# Minibinder mutations at the surface of a bacterial thioesterase

Target, a bacterial thioesterase: MPLVWGWCYNVYMTFEVINNPEFLRHSGFTQSEFKQLDALYLRAAAAKVLNYRSVECDFDEGVVSYTYHIAETQPPYLRFVISKTGPRTIMYELFQAKKGRIAKSGVFSRVVQRLQEEIEQLL

Starting minibinder, 84 residues: MSEREREAVERFRALLEELLEVERELARPGLSSEEFNALFARKVSIVERIEGIENVIFRETPGGEAYEALMEAANEYNRRAAAQ

The site centered on two stretches of the target, Thr89 to Met91 and Lys104 to Arg110, the latter running from a strand through a loop into a helix. On binder helix 2, Glu51 and Glu54 formed salt bridges with target Arg110. Glu54 also hydrogen-bonded to target Ser105 and the Gly106 backbone, while binder Phe58 lay against target Met91 and Lys104.

On binder helix 3, Tyr67 and Met71 met target Met91, Ala74 and Tyr77 rested on target Val107, and Asn75 and Asn78 hydrogen-bonded to the target backbone.

All structures and outcomes here were computed, not measured, with each mutation judged by its predicted interface. Every mutant was built on and compared with the incumbent, the best design up to that point.

## p.Asn75Tyr and p.Asn78Leu

Together, p.Asn75Tyr and p.Asn78Leu scored far below the starting design. Binder Asn75 had hydrogen-bonded to the backbone of target Ile90 and Gly106, and Asn78 to that of Gly106 and Phe108. The mutant could not be placed reliably on the target. Losing both amides was a plausible cause, although this pair could not apportion the blame.

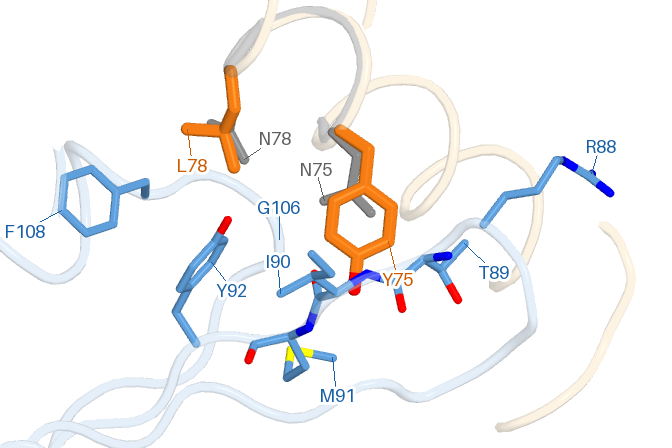
p.Asn75Tyr and p.Asn78Leu overlaid on the incumbent's pose near target Ile90, Gly106 and Phe108, with old side chains gray, new ones orange and target residues blue. Each close-up shows one of several predicted models, with close polar atoms joined by dashes; the text counts only contacts that most of the models share.

## p.Lys43Thr

The calculation strongly disfavored p.Lys43Thr. Lys43, on binder helix 2, had no consistent contact with the target, yet the mutant lacked a convincing binding mode. The contacts did not explain this, though a β-branched threonine generally suits a helix less well than lysine.

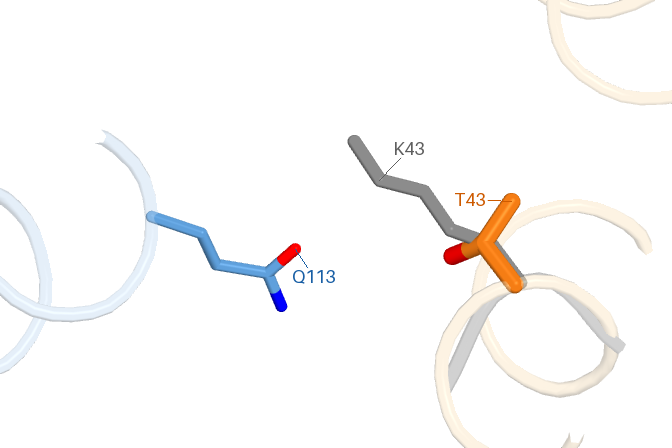
p.Lys43Thr overlaid on the incumbent's pose, with target Gln113.

## p.Asn78Leu

On its own, p.Asn78Leu was predicted to destabilize the complex severely. Leucine is close to asparagine in size, but its side chain cannot hydrogen-bond to the backbone of target Gly106 and Phe108. No dependable pose emerged, suggesting that this part of the target needed a polar partner.

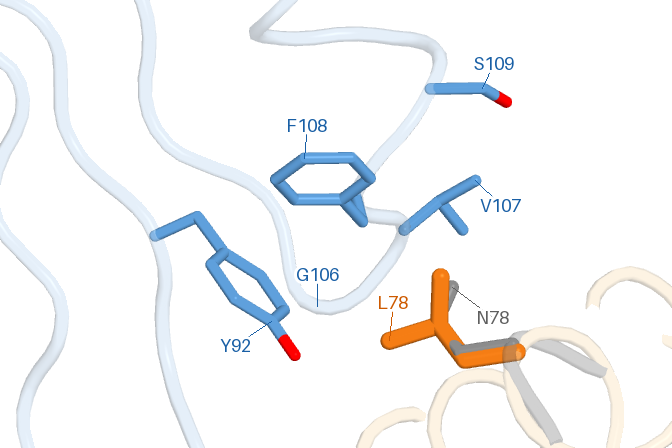
p.Asn78Leu on the incumbent's pose, beside target Gly106, Val107 and Phe108.

## p.Glu51Leu

The p.Glu51Leu mutant underperformed badly in silico. Binder Glu51 had both leaned on target Arg110 and paired with its positive charge, whereas the mutant's placement was uncertain. Leucine offered only nonpolar surface, apparently a poor substitute for the salt bridge.

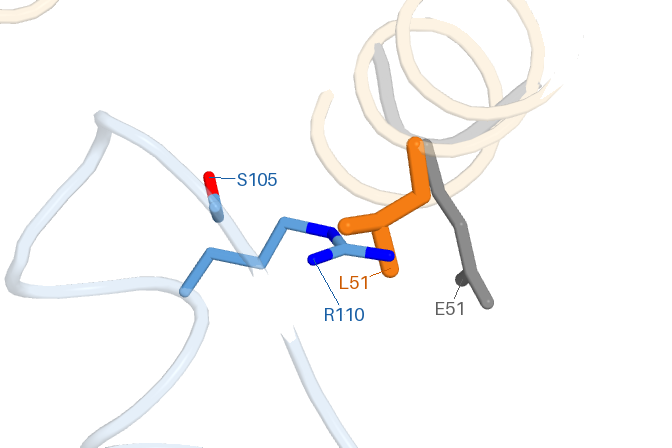
p.Glu51Leu on the incumbent's pose, with target Ser105 and Arg110.

## p.Ala74Ile and p.Tyr77Phe

Combining p.Ala74Ile with p.Tyr77Phe was expected to hurt greatly. Binder Ala74 had sat against target Gly106 and Val107, with Tyr77 also on Val107, and the mutant gave no trustworthy arrangement. Isoleucine may have crowded the target loop, but its effect could not be separated from the loss of the tyrosine hydroxyl.

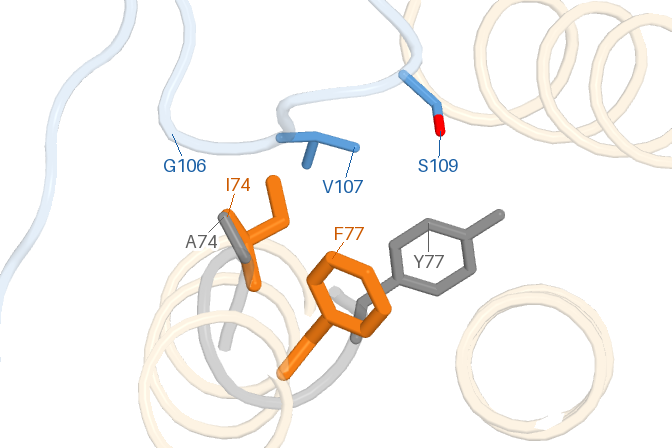
p.Ala74Ile and p.Tyr77Phe near target Gly106, Val107 and Ser109.

## p.Ala74Arg and p.Asn75Arg

The mutant carrying p.Ala74Arg and p.Asn75Arg scored far below the incumbent. Two long, cationic side chains replaced the methyl beside target Gly106 and Val107 and the amide bonded to the Ile90 and Gly106 backbone. With no credible pose to inspect, crowding and lost hydrogen bonds both remained possible explanations.

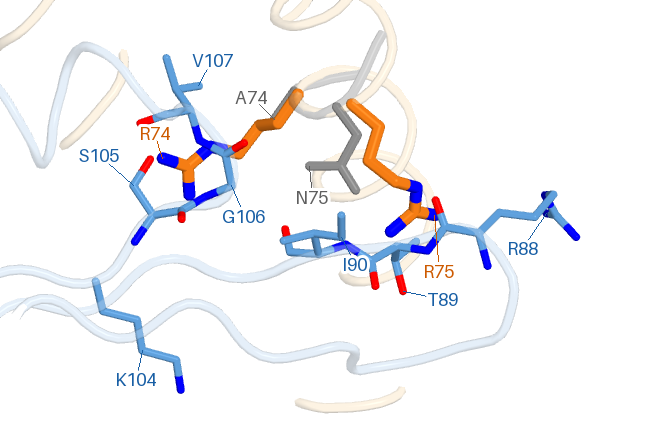
p.Ala74Arg and p.Asn75Arg on the incumbent's pose, near target Ile90, Gly106 and Val107.

## p.Asn75Arg

Taken alone, p.Asn75Arg was heavily disfavored by the calculation. Binder Asn75 had nestled against target Thr89 and Ile90 while linking two backbone segments, and the arginine mutant had no well-defined placement. Arginine can donate hydrogen bonds, but it probably could not reproduce the geometry of a short amide that both donates and accepts them.

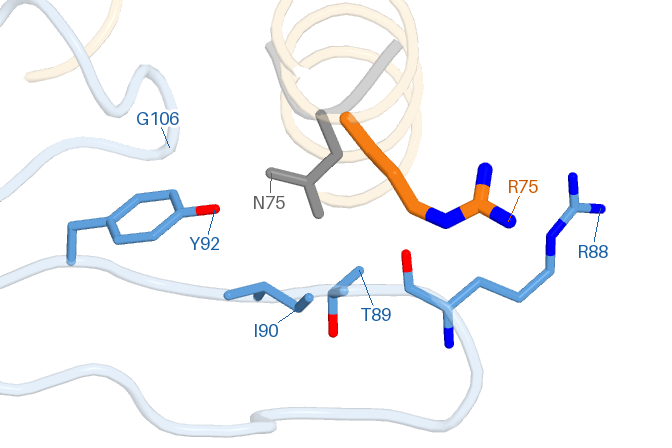
p.Asn75Arg with target Thr89, Ile90 and Gly106.

## p.Glu51Trp

A large destabilization of the complex was predicted for p.Glu51Trp. The mutation removed the carboxylate facing target Arg110 and left the binder's position unresolved. Tryptophan can stack against arginine, but as with leucine, a neutral side chain seemed unable to replace the charge pair.

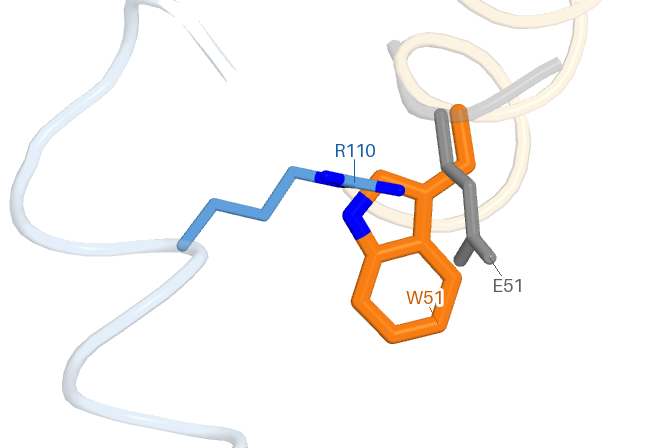
p.Glu51Trp overlaid on the incumbent's pose, next to target Arg110.

## p.Glu72Asp

In silico, p.Glu72Asp underperformed by a wide margin. Glu72, on binder helix 3, had only grazed target Arg88 and Thr89, so its contacts hardly explained why the mutant could not be positioned with confidence. Aspartate's shorter reach or low helix propensity might have contributed, but neither was established.

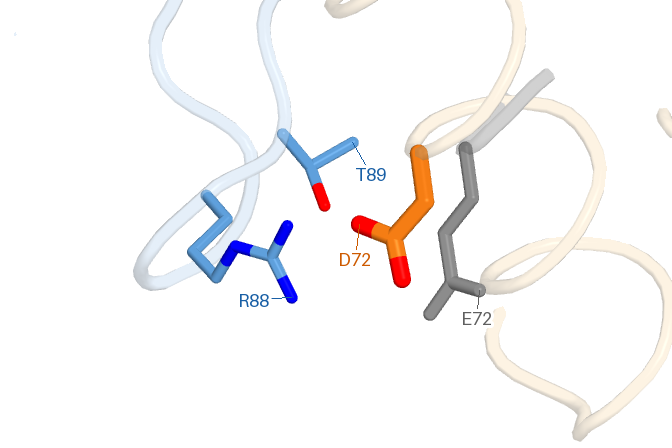
p.Glu72Asp beside target Arg88 and Thr89.

## p.Thr61Ser

The p.Thr61Ser mutant scored above the starting design and became the incumbent. Position 61 lay in the binder loop between helices 2 and 3, where neither residue made a persistent target contact. The contacts therefore offered no explanation; removing a methyl group may have eased the turn between the helices.

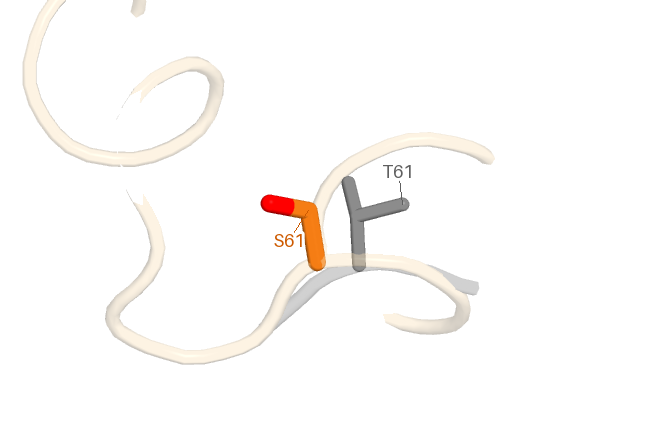
p.Thr61Ser, with no target residue near enough to be drawn.

## p.Glu54Met

On the Ser61 incumbent, p.Glu54Met was expected to hurt substantially. Binder Glu54 had hydrogen-bonded to target Ser105 and the Gly106 backbone and paired with Arg110. Methionine kept a long, flexible side chain but yielded no reliable pose, pointing to a need for the carboxylate's polar interactions.

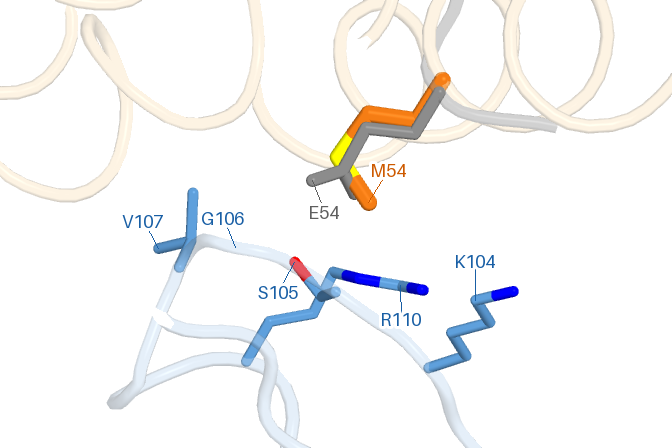
p.Glu54Met on the incumbent's pose, with target Ser105, Gly106 and Arg110.

## p.Glu51Asp and p.Glu54Asp

The calculation sharply disfavored p.Glu51Asp together with p.Glu54Asp. Both binder glutamates had reached target Arg110, and Glu54 also engaged Ser105 and Gly106. Shortening each by a methylene preserved the charge but left the binding mode uncertain. Reach or helix stability presumably mattered at one or both positions.

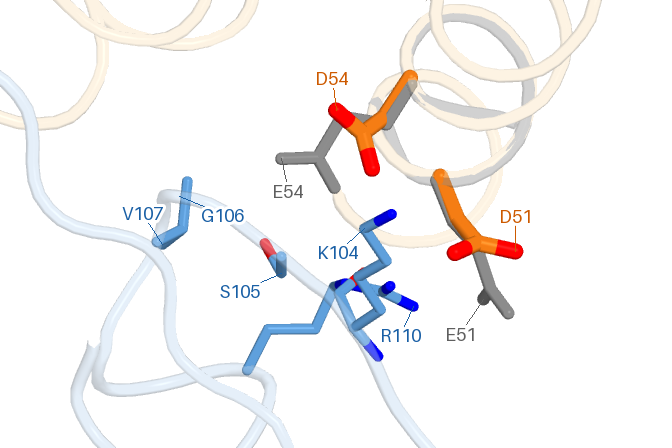
p.Glu51Asp and p.Glu54Asp on the incumbent's pose, near target Ser105, Gly106 and Arg110.

## p.Met71Leu and p.Glu72Asn

The pair p.Met71Leu and p.Glu72Asn was predicted to stabilize the complex, and both were carried forward with Ser61. Binder Met71 had contacted target Thr89, Met91 and Gly106; leucine kept the first two and exchanged Gly106 for Thr85.

In the Ser61 incumbent, binder Glu72 had formed a salt bridge with target Arg88, whereas Asn72 merely brushed Arg88 and Thr89. Binder Asn75 also lost its packing against target Thr89. A better fit of leucine on the target strands may have outweighed these losses, though the pair alone could not assign credit.

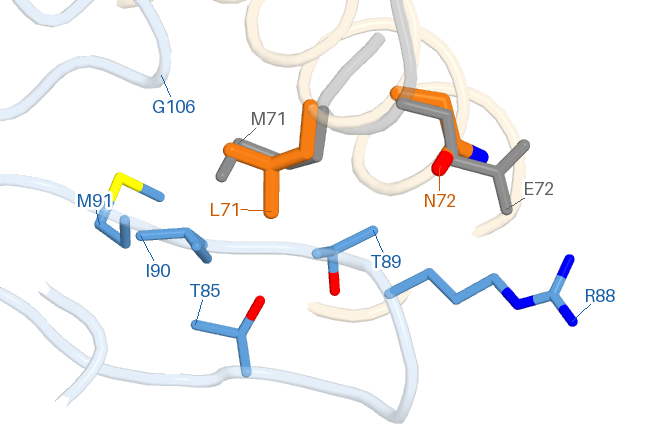
p.Met71Leu and p.Glu72Asn with target Thr85, Arg88, Thr89 and Met91.

## p.Leu71Met

The reversion p.Leu71Met scored below the incumbent, so leucine stayed. Methionine regained target Gly106 and gave up Thr85, still touching Thr89 and Met91. Because binder Asn72 was unchanged, this isolated a preference for leucine in that background, perhaps because its branched, less flexible side chain fitted the strands better. Whether Asn72 itself helped remained unknown.

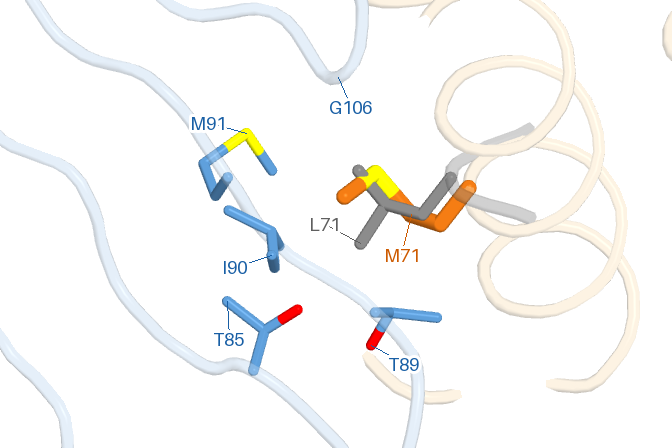
p.Leu71Met among target Thr85, Thr89, Met91 and Gly106.

## p.Phe58Pro

With p.Phe58Pro, the design underperformed severely in silico. The binder's phenyl ring had covered target Met91 and Lys104, while proline made no lasting contact and the binder shifted. Binder Glu54 lost its packing on target Ser105 and its bond to the Gly106 backbone, and binder Tyr67 left target Met91.

A new hydrogen bond from binder Glu23 to target Ser109 and renewed contact between binder Asn75 and target Thr89 did not compensate. Beyond removing the ring, proline may have distorted helix 2.

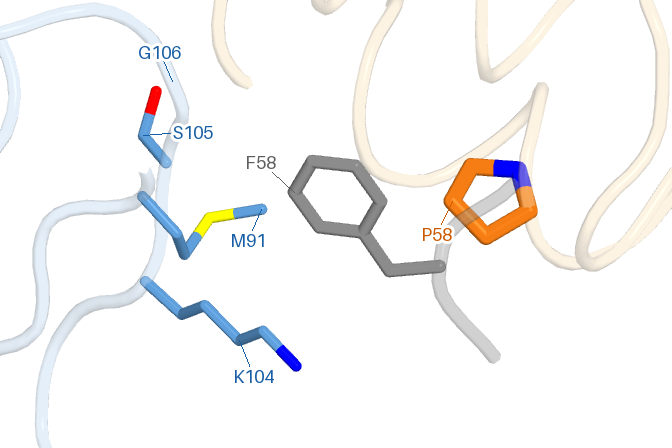
p.Phe58Pro near target Met91, Lys104, Ser105 and Gly106.

## p.Phe58Val

The p.Phe58Val mutation was predicted to destabilize the complex greatly, and no convincing pose was found. Valine is hydrophobic and, unlike proline, keeps the backbone NH, but it was probably too short to span target Met91 and Lys104. Both mutations at this position were consistent with a need for the ring's broad packing surface.

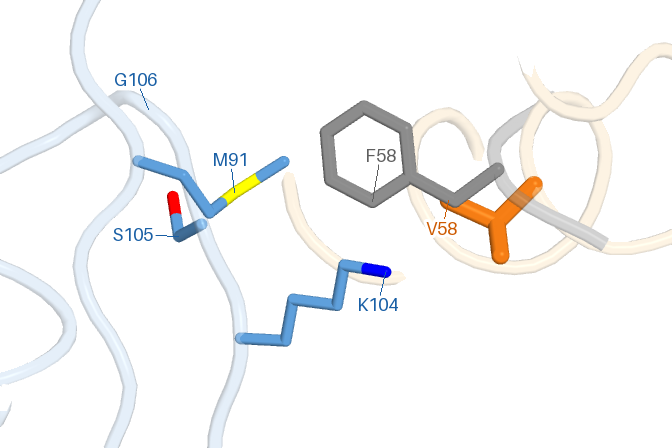
p.Phe58Val overlaid on the incumbent's pose, with target Met91 and Lys104.

## p.Val47Leu

The calculation favored p.Val47Leu, which joined the incumbent. Val47, on binder helix 2, had touched target Arg110, and leucine extended that contact to Gln113 on the same target helix. Longer reach and higher helix propensity were both plausible benefits. Binder Glu54 lost its salt bridge to target Arg110, suggesting that its hydrogen bonds mattered more than that charge pair.

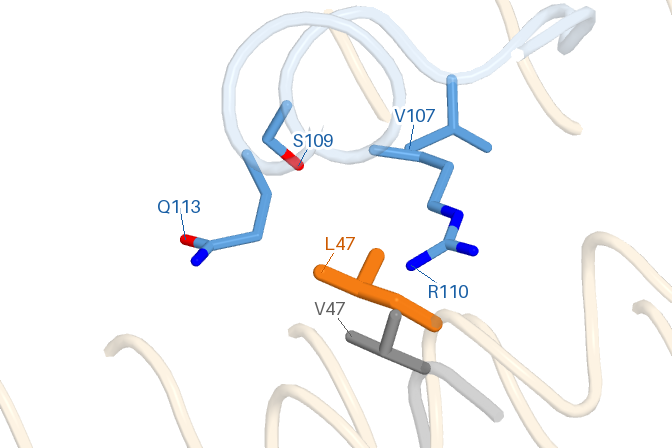
p.Val47Leu beside target Arg110 and Gln113.

## p.Glu51Trp with Leu47 present

Repeated on the Leu47 incumbent, p.Glu51Trp scored far below it. The salt bridge and packing between binder Glu51 and target Arg110 disappeared, and the binder moved so that Trp51 lay against target Gly6 and Cys8. These contacts, outside the original site, more likely reflected a lost anchor than a useful alternative.

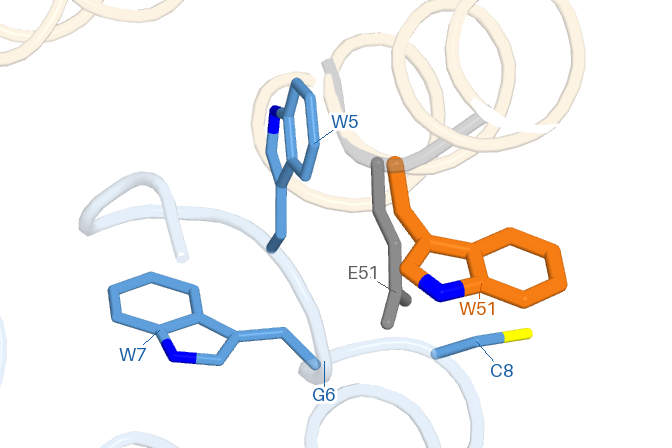
p.Glu51Trp with the earlier binder overlaid on the new pose, near target Trp5, Gly6, Trp7 and Cys8.

## p.Ala74Ile and p.Asn78Leu

Pairing p.Ala74Ile with p.Asn78Leu was expected to hurt badly. It added bulk against target Gly106 and Val107 and removed the hydrogen bonds to the Gly106 and Phe108 backbone, leaving no reliable placement. Since p.Asn78Leu alone had been very damaging in the starting design, isoleucine's share could not be judged.

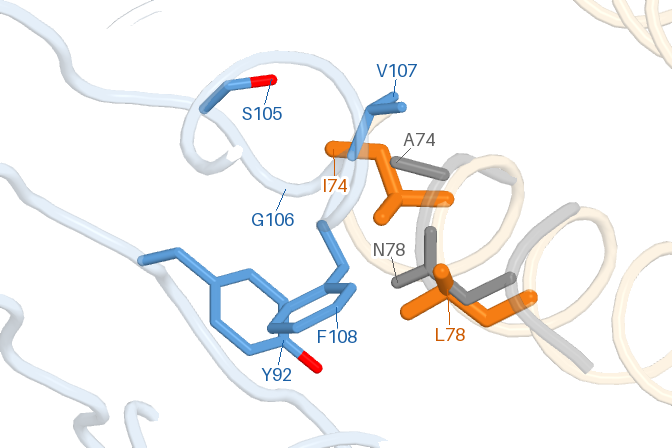
p.Ala74Ile and p.Asn78Leu on the incumbent's pose, with target Gly106, Val107 and Phe108.

## The resulting design and what the target wanted

The best design carried p.Val47Leu, p.Thr61Ser, p.Met71Leu and p.Glu72Asn. It far outperformed the starting design in silico, and its interface was predicted with confidence.

Final sequence: MSEREREAVERFRALLEELLEVERELARPGLSSEEFNALFARKVSILERIEGIENVIFRESPGGEAYEALLNAANEYNRRAAAQ

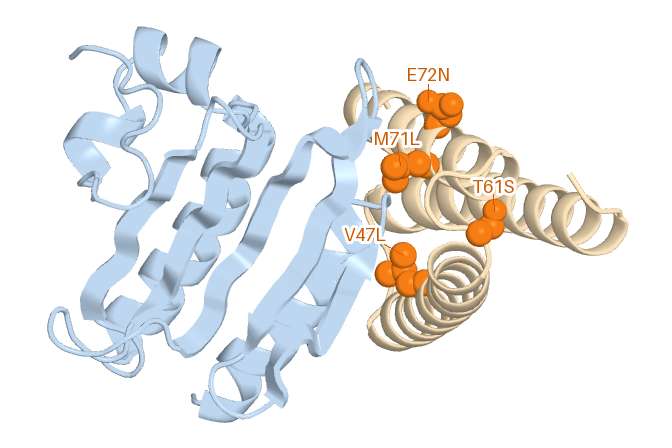
The final complex, with the target pale blue, the binder pale orange and side chains that differ from the start as orange spheres.

The predictions favored precisely placed polar groups. On the binder, that meant asparagines at 75 and 78 for the backbone of target Ile90, Gly106 and Phe108, glutamate at 51 for target Arg110, and glutamate at 54 for hydrogen bonds to target Ser105 and Gly106.

Around these, they favored well-fitted hydrophobic side chains: phenylalanine at binder position 58 over target Met91 and Lys104, leucine at 71 against target Thr89 and Met91, and leucine at 47 against target Arg110 and Gln113. Binder Tyr67, Ala74 and Tyr77 completed the packing but were never mutated alone, so keeping position 74 small was only a reasonable precaution. Serine was preferred at loop position 61 without steadily touching the target.

The calculations argued against replacing the polar anchors with hydrophobic or bulky residues, shortening both glutamates together, or removing the ring at 58. They also disfavored threonine at 43 and aspartate at 72, so a helical position with little target contact was not necessarily free to change.